# Changing side chains in a minibinder against a histidine kinase

The target is a histidine kinase from Hyphomicrobiales, possibly a single domain of it.

Target sequence: MIEPDRVEHAPPTSAPDVSKSGELISVPERDLLCALSYVHLACGQSAQSLALLRIAAREHSQDVDLLRILAYTLISEGLGDEALDVLDRLDVLDAQPSSRVPLTLLRSHALRQAGRMTEAREVFQRYVSLRGSAALVNQQ

Starting binder sequence: MKFLKDFTPEEREALRAEAEAIIEATAASGNEEKAEKYRERFEKAMESDFPWRAFEEEYEEEFEEEEAA

Folding the sequences together gives this model.
Amino acid sequence: MIEPDRVEHAPPTSAPDVSKSGELISVPERDLLCALSYVHLACGQSAQSLALLRIAAREHSQDVDLLRILAYTLISEGLGDEALDVLDRLDVLDAQPSSRVPLTLLRSHALRQAGRMTEAREVFQRYVSLRGSAALVNQQ
Amino acid sequence: MKFLKDFTPEEREALRAEAEAIIEATAASGNEEKAEKYRERFEKAMESDFPWRAFEEEYEEEFEEEEAA
């Protein structure tokens, strides 16, 4: 006669970190990845940069620096809808006031690529206004 | 984020070597105008605190040119 085995409830999460030993990108590794992605983007290799950035962004889904470059790369590839999703995340995560101007420019391009021209034009006019205000502050 | 100007000389040389290889291959394929454009972007990036500065003028001009057309 076989006794019912004693089954513990499923362990919550003890193993995932061990099985994913190559998982985390350290801050120096993240910085080098960003630099390399930027070099490739500058040199017209945006498809290669995008593949790496999508993988890294999944591992660091809240990393503002990676998301900024990812948005840029998506726009360079003409993927406006995906870029808008990333820009929406940056609206929540990127608290730096200095990011608002370039992110607004990127959003205008992403909207154009998504076929949302009226919105794209409105956002671009907002970018121009923001750029003018930033220039006035820099003149103080 | 660590900017390109803040990397060690060895790291910067490696990044430059990567860019030069791509630029040279682009020029060898007959795309001299693109190779020059990539070099200008790369050199500007090496002096800038963020990639957005290297592309901001191009994105701004591209949008304005389409609206004027």

All structures and binding outcomes here are computed predictions, with no experiment behind them.

Mutant 1. The first change is Glu66 to Asp, in binder helix 3, where the glutamate forms a salt bridge with target Arg112. This mutant roughly matches the starting design in predicted binding and is not kept. Asp66 makes the same bridge, suggesting that a shorter acid can still reach the arginine.

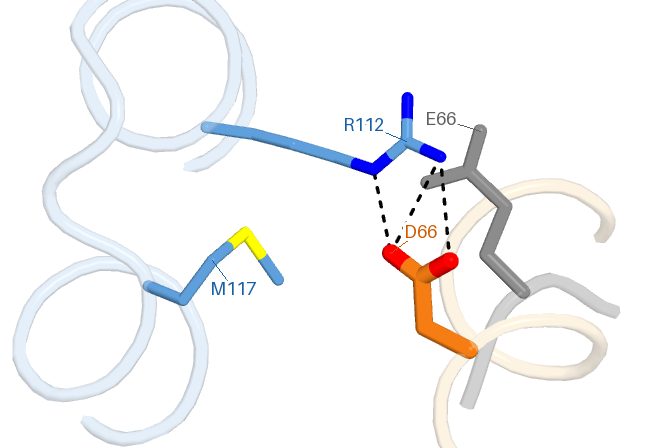
Glu66 to Asp, with the old side chain in gray, the new one in orange, and target Arg112 and Met117 in blue. The close-ups each come from a single predicted structure, whose polar contacts are dashed; the text follows the consensus of the predictions, so the two can differ.

Mutant 2. Glu58 to Trp replaces a helix 3 residue that has no lasting contact with the target. With this change, the binder is expected to bind better, and it becomes the best design so far. Trp58 lies against target Tyr38, Leu41, Ala42 and Tyr72. Its broad ring probably buries nonpolar surface that the glutamate leaves uncovered, outweighing the hydrogen bonds lost by binder Arg41 and Tyr59.

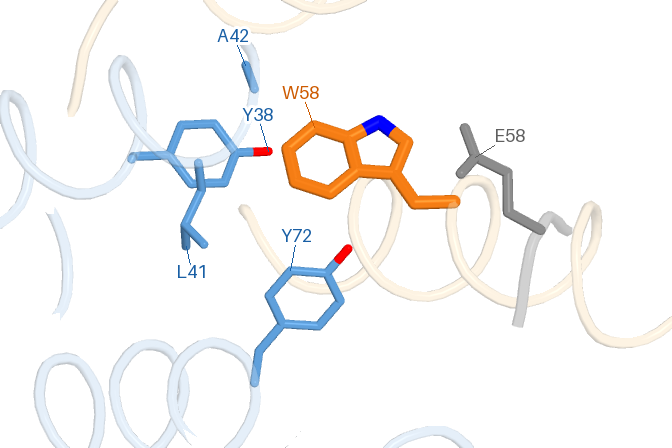
Glu58 to Trp, beside target Tyr38, Leu41, Ala42 and Tyr72.

Mutant 3. Ser29 to Gly is combined with Trp58 to Glu. Binder Ser29, in helix 1, has no regular partner on the target, while Trp58 covers the patch just described. The modelled interface weakens, and both changes are dropped. Neither new residue engages the target. Loss of the tryptophan is the likely cause, given mutant 2, although the glycine's effect is not tested separately.

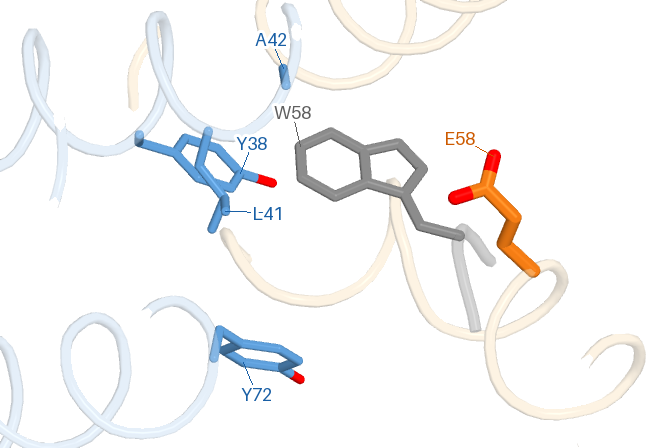
Trp58 to Glu, beside target Tyr38, Leu41, Ala42 and Tyr72.

Mutant 4. Phe55 to Met alters a helix 3 residue nestled among target Tyr38, Leu41, Ile69 and Tyr72. Recognition of the target is predicted to continue much as before, so Phe55 stays. Met55 gives up Leu41 but reaches the others, suggesting that a flexible nonpolar chain can stand in for the ring.

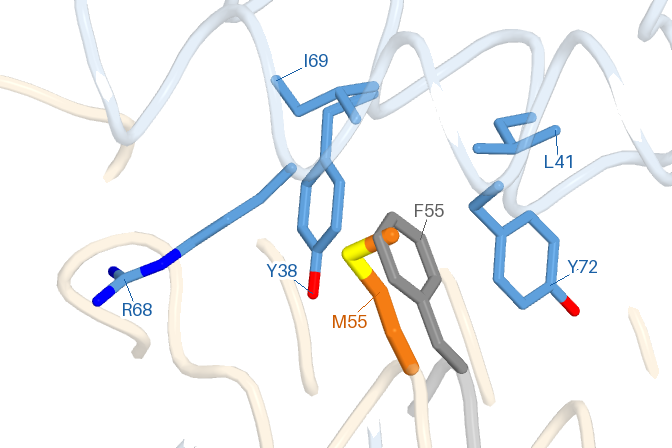
Phe55 to Met, with target Tyr38, Leu41, Arg68, Ile69 and Tyr72.

Mutant 5. In binder helix 2, Tyr38 to Met removes a ring that rests on target Cys43 and Gly44. Relative to the best design so far, predicted binding deteriorates, and the tyrosine is retained. Met38 touches only Cys43. A flat ring may be better at covering this spot, where a target helix turns into a loop.

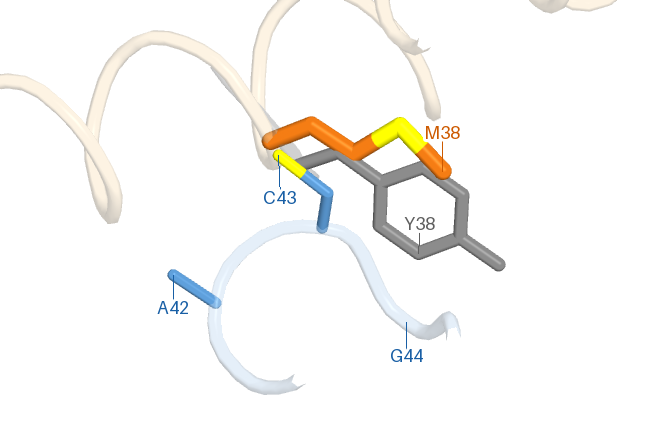
Binder Tyr38 to Met, with target Ala42, Cys43 and Gly44.

Mutant 6. Phe55 to Leu returns to the binder ring that meets target Tyr38, Leu41, Ile69 and Tyr72. The change seems to matter little for computed binding and is not adopted. Like methionine, leucine keeps all these neighbors except Leu41. Nonpolar bulk appears to count for more here than aromatic character.

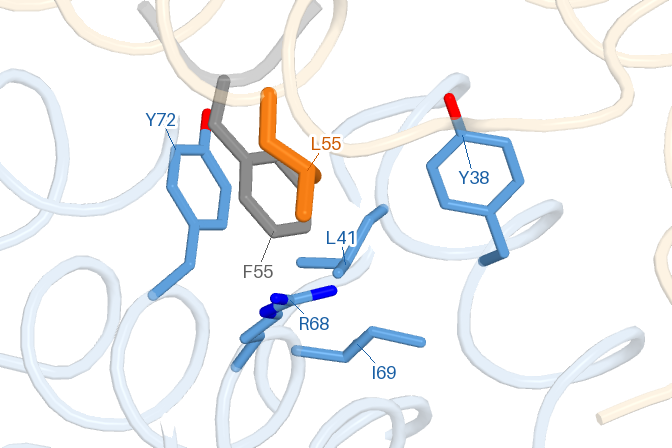
Phe55 to Leu, with target Tyr38, Leu41, Arg68, Ile69 and Tyr72.

Mutant 7. Phe55 to Asp exchanges the same ring, with the same target neighbors, for a short acid. This mutant is predicted to underperform the best design so far and is set aside. Asp55 only grazes target Tyr38, and binder Trp52 loses its hydrogen bond to target Ser99. A carboxylate is costly to take out of water and probably cannot replace the lost packing.

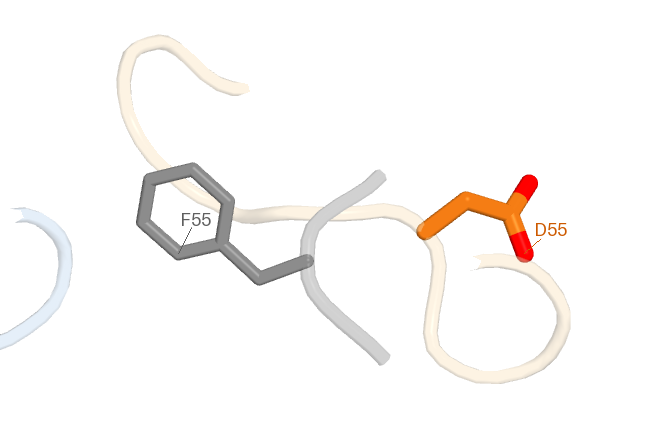
Phe55 to Asp, with the old binder laid onto the new pose.

Mutant 8. Trp58 to Leu puts an aliphatic side chain where the binder covers target Tyr38, Leu41, Ala42 and Tyr72. With leucine in place, the binder is expected to bind less well, so Trp58 remains. Leu58 makes no sustained contact with the target. Being nonpolar seems insufficient at this position without the reach of the larger ring.

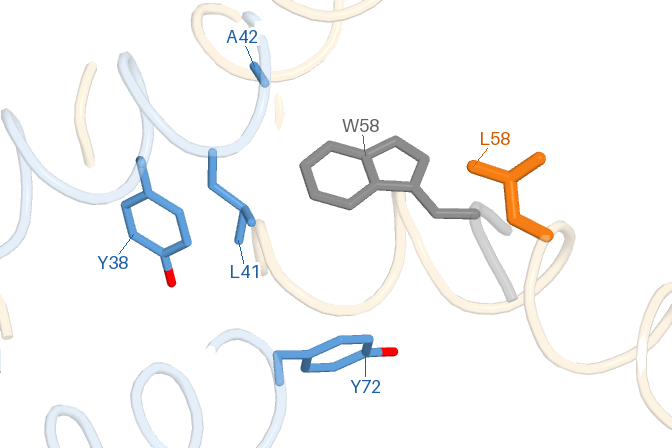
Trp58 to Leu, with target Tyr38, Leu41, Ala42 and Tyr72.

Mutant 9. Trp58 to Ala places a methyl group opposite that same target patch. The modelled interface weakens, and the change is discarded. Ala58 falls short of the target, although binder Tyr59 and Glu60 gain hydrogen bonds to target Ser76 and Tyr127, respectively. These apparently do not make up for the uncovered surface.

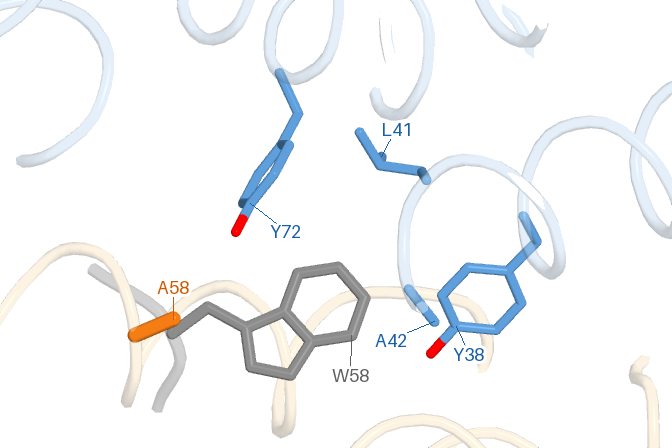
Trp58 to Ala, with target Tyr38, Leu41, Ala42 and Tyr72.

Mutant 10. Ala19 to Gly trims a helix 1 residue that brushes target Val39 and Cys43. Predicted recognition is essentially unaltered, and Ala19 stays. Gly19 has the same faint contacts, while binder Phe42 now reaches target Cys43. The methyl group probably contributes little to the interface.

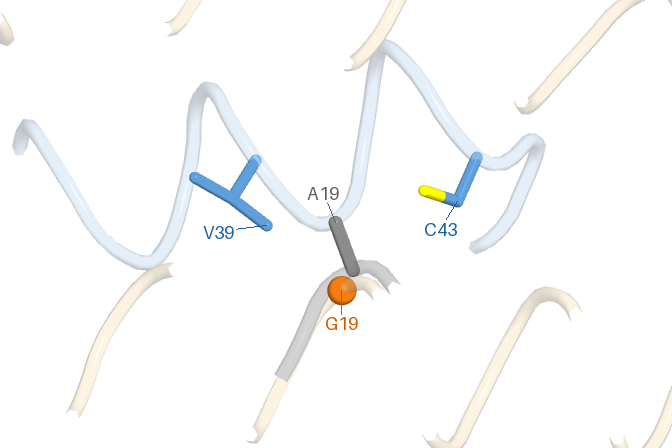
Ala19 to Gly, near target Val39 and Cys43.

Mutant 11. Trp52 to Phe and Tyr59 to Ile are made together in helix 3. Binder Trp52 touches target Arg68, Ser99, Pro102, Leu103 and Leu106, with a hydrogen bond to Ser99, while binder Tyr59 touches target Tyr72, Leu105, Leu106 and His109. Relative to the best design so far, predicted binding improves, and both changes are carried forward with Trp58. Phe52 keeps the packing without that hydrogen bond, Ile59 lets go of Leu106, and binder Glu56 now meets target Leu105. Smaller, wholly nonpolar side chains may seat the helix more comfortably, but neither change can be credited alone.

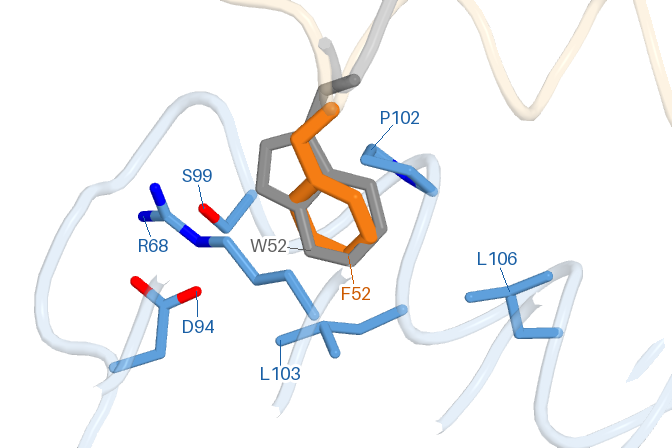
Trp52 to Phe, with target Arg68, Asp94, Ser99, Pro102, Leu103 and Leu106.

Mutant 12. Phe55 to Asp is now made in this updated binder, where the ring contacts target Tyr38, Ile69 and Tyr72. The mutant trails the best design so far in predicted binding and is not kept. Asp55 touches target Tyr38 and forms a hydrogen bond with it, but loses Ile69 and Tyr72. The polar bond seems a poor trade for nonpolar burial.

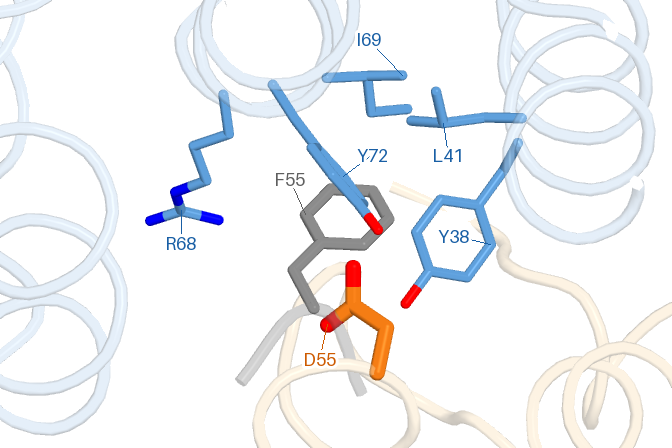
Phe55 to Asp, with target Tyr38, Leu41, Arg68, Ile69 and Tyr72.

Mutant 13. Phe52 to Tyr adds a hydroxyl to the binder ring lodged among target Arg68, Ser99, Pro102, Leu103 and Leu106. With this addition, binding is expected to be worse, so Phe52 stays. Tyr52 retains only Arg68, and the salt bridge from binder Glu60 to target Arg131 disappears. Since the larger tryptophan fits here, the likely difficulty is a polar group at the very tip of the ring.

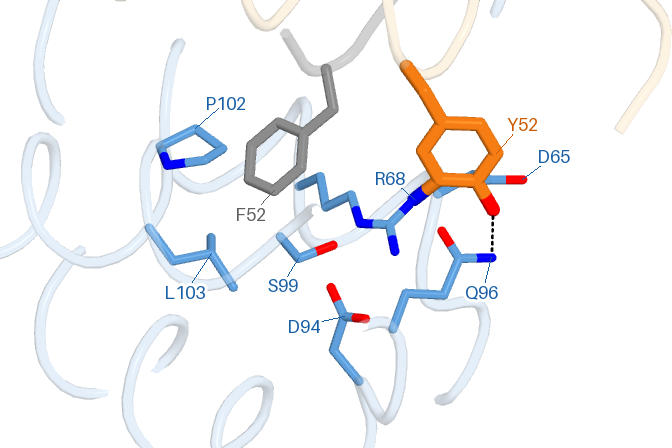
Phe52 to Tyr, with target residues including Arg68, Asp94, Ser99, Pro102 and Leu103.

Mutant 14. Ala45 to Met lengthens a helix 2 side chain that sits against target Tyr38. The modelled interface is about as strong as before, and the change is not adopted. Met45 reaches target Val39 as well, and binder Phe50 gains target Gln96 and Ser98. However, target Tyr38 loses its contact with binder Trp58 and its hydrogen bond to the backbone of binder Pro51. The gains and losses may cancel.

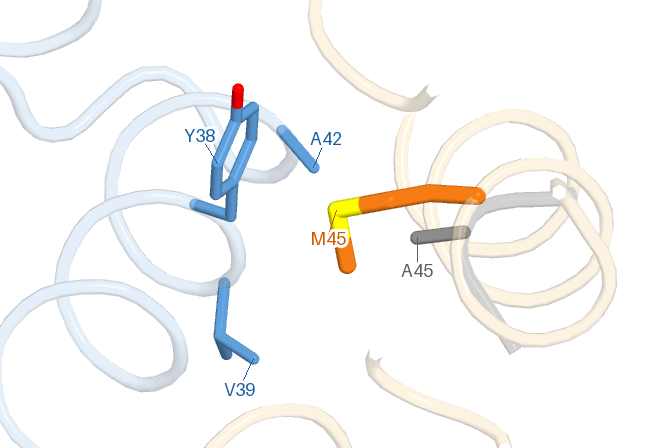
Ala45 to Met, with target Tyr38, Val39 and Ala42.

Mutant 15. Phe52 to Glu brings an acid to the binder position surrounded by target Arg68, Ser99, Pro102, Leu103 and Leu106. Recognition is predicted to deteriorate, and the phenylalanine is retained. Glu52 makes only glancing contact with Arg68 and forms no salt bridge. Despite the nearby positive charge, this pocket appears to favor nonpolar packing.

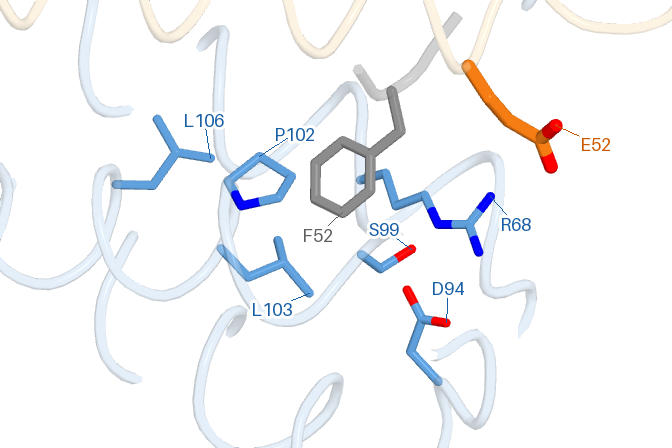
Phe52 to Glu, with target Arg68, Asp94, Ser99, Pro102, Leu103 and Leu106.

Mutant 16. Ala45 to Ile puts a branched side chain at the helix 2 position facing target Tyr38. Predicted binding improves, making this mutant the best design so far. Ile45 still touches only that tyrosine. As with methionine, binder Phe50 gains target Gln96 and Ser98, while binder Pro51 and Trp58 suffer the same losses. The contacts therefore do not explain why isoleucine fares better, though its more rigid shape may help.

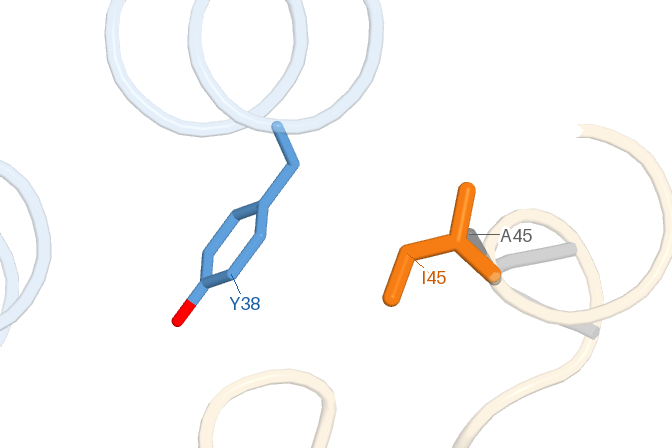
Ala45 to Ile, beside target Tyr38.

Mutant 17. Ile22 to Arg is paired with Glu56 to Gln. Binder Ile22, in helix 1, lies against target Cys43 and Gln45, and binder Glu56, in helix 3, against target Pro102 and Leu105. The pair seems to make little difference to computed binding and is not kept. Both new residues preserve these contacts, and Gln56 adds target Val101. Their carbon chains may matter more than their charges, although opposing effects could be hidden in the pair.

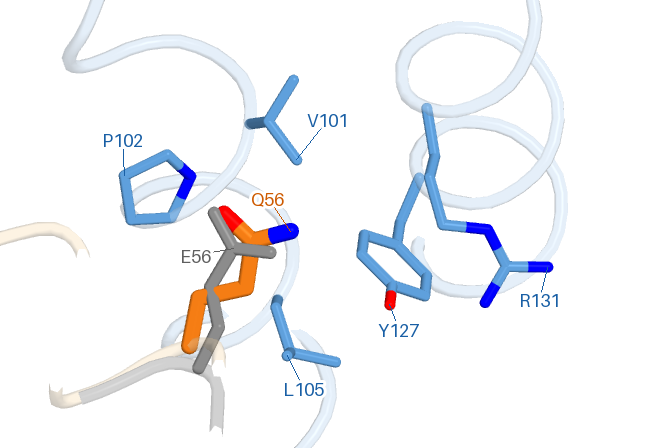
Glu56 to Gln, with target Val101, Pro102, Leu105, Tyr127 and Arg131.

The best design overall is mutant 16, which carries Ala45 to Ile, Trp52 to Phe, Glu58 to Trp and Tyr59 to Ile. It is predicted to bind far better than the starting design, and its interface is modelled with confidence.

Final binder sequence: MKFLKDFTPEEREALRAEAEAIIEATAASGNEEKAEKYRERFEKIMESDFPFRAFEEWIEEEFEEEEAA

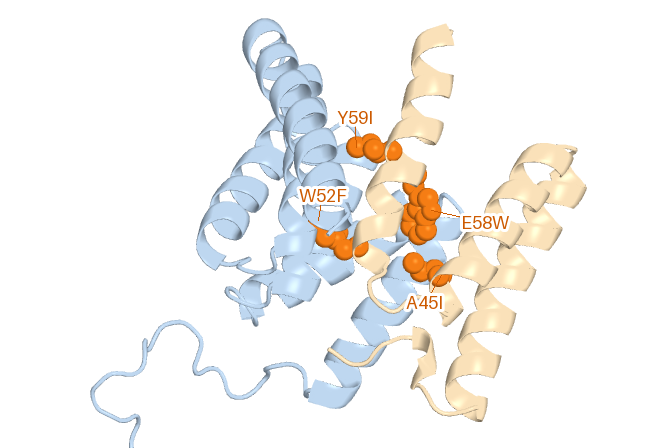
The whole final complex, with the target in pale blue, the binder in pale orange and the side chains that differ from the start as orange spheres.

For this target, the predictions favor a binder with a nonpolar face on helix 3. Position 58 does best with tryptophan, which spans target Leu41, Ala42 and Tyr72. Position 55 needs hydrophobic bulk against target Tyr38, Ile69 and Tyr72, and Phe, Met and Leu serve about equally. Position 52 suits a ring with a nonpolar tip beside target Pro102, Leu103 and Leu106. Phe52 is favored jointly with Ile59, which meets target Tyr72, Leu105 and His109.

On helix 2, the predictions prefer isoleucine at position 45, against target Tyr38, and the binder's own Tyr38 over target Cys43 and Gly44. The changes tried at binder positions 19, 22, 56 and 66 offer no clear predicted gain. The choices to avoid are Leu, Ala or Glu at 58, Asp at 55, Tyr or Glu at 52, and Met at 38, all of which give up packing against the target in the models.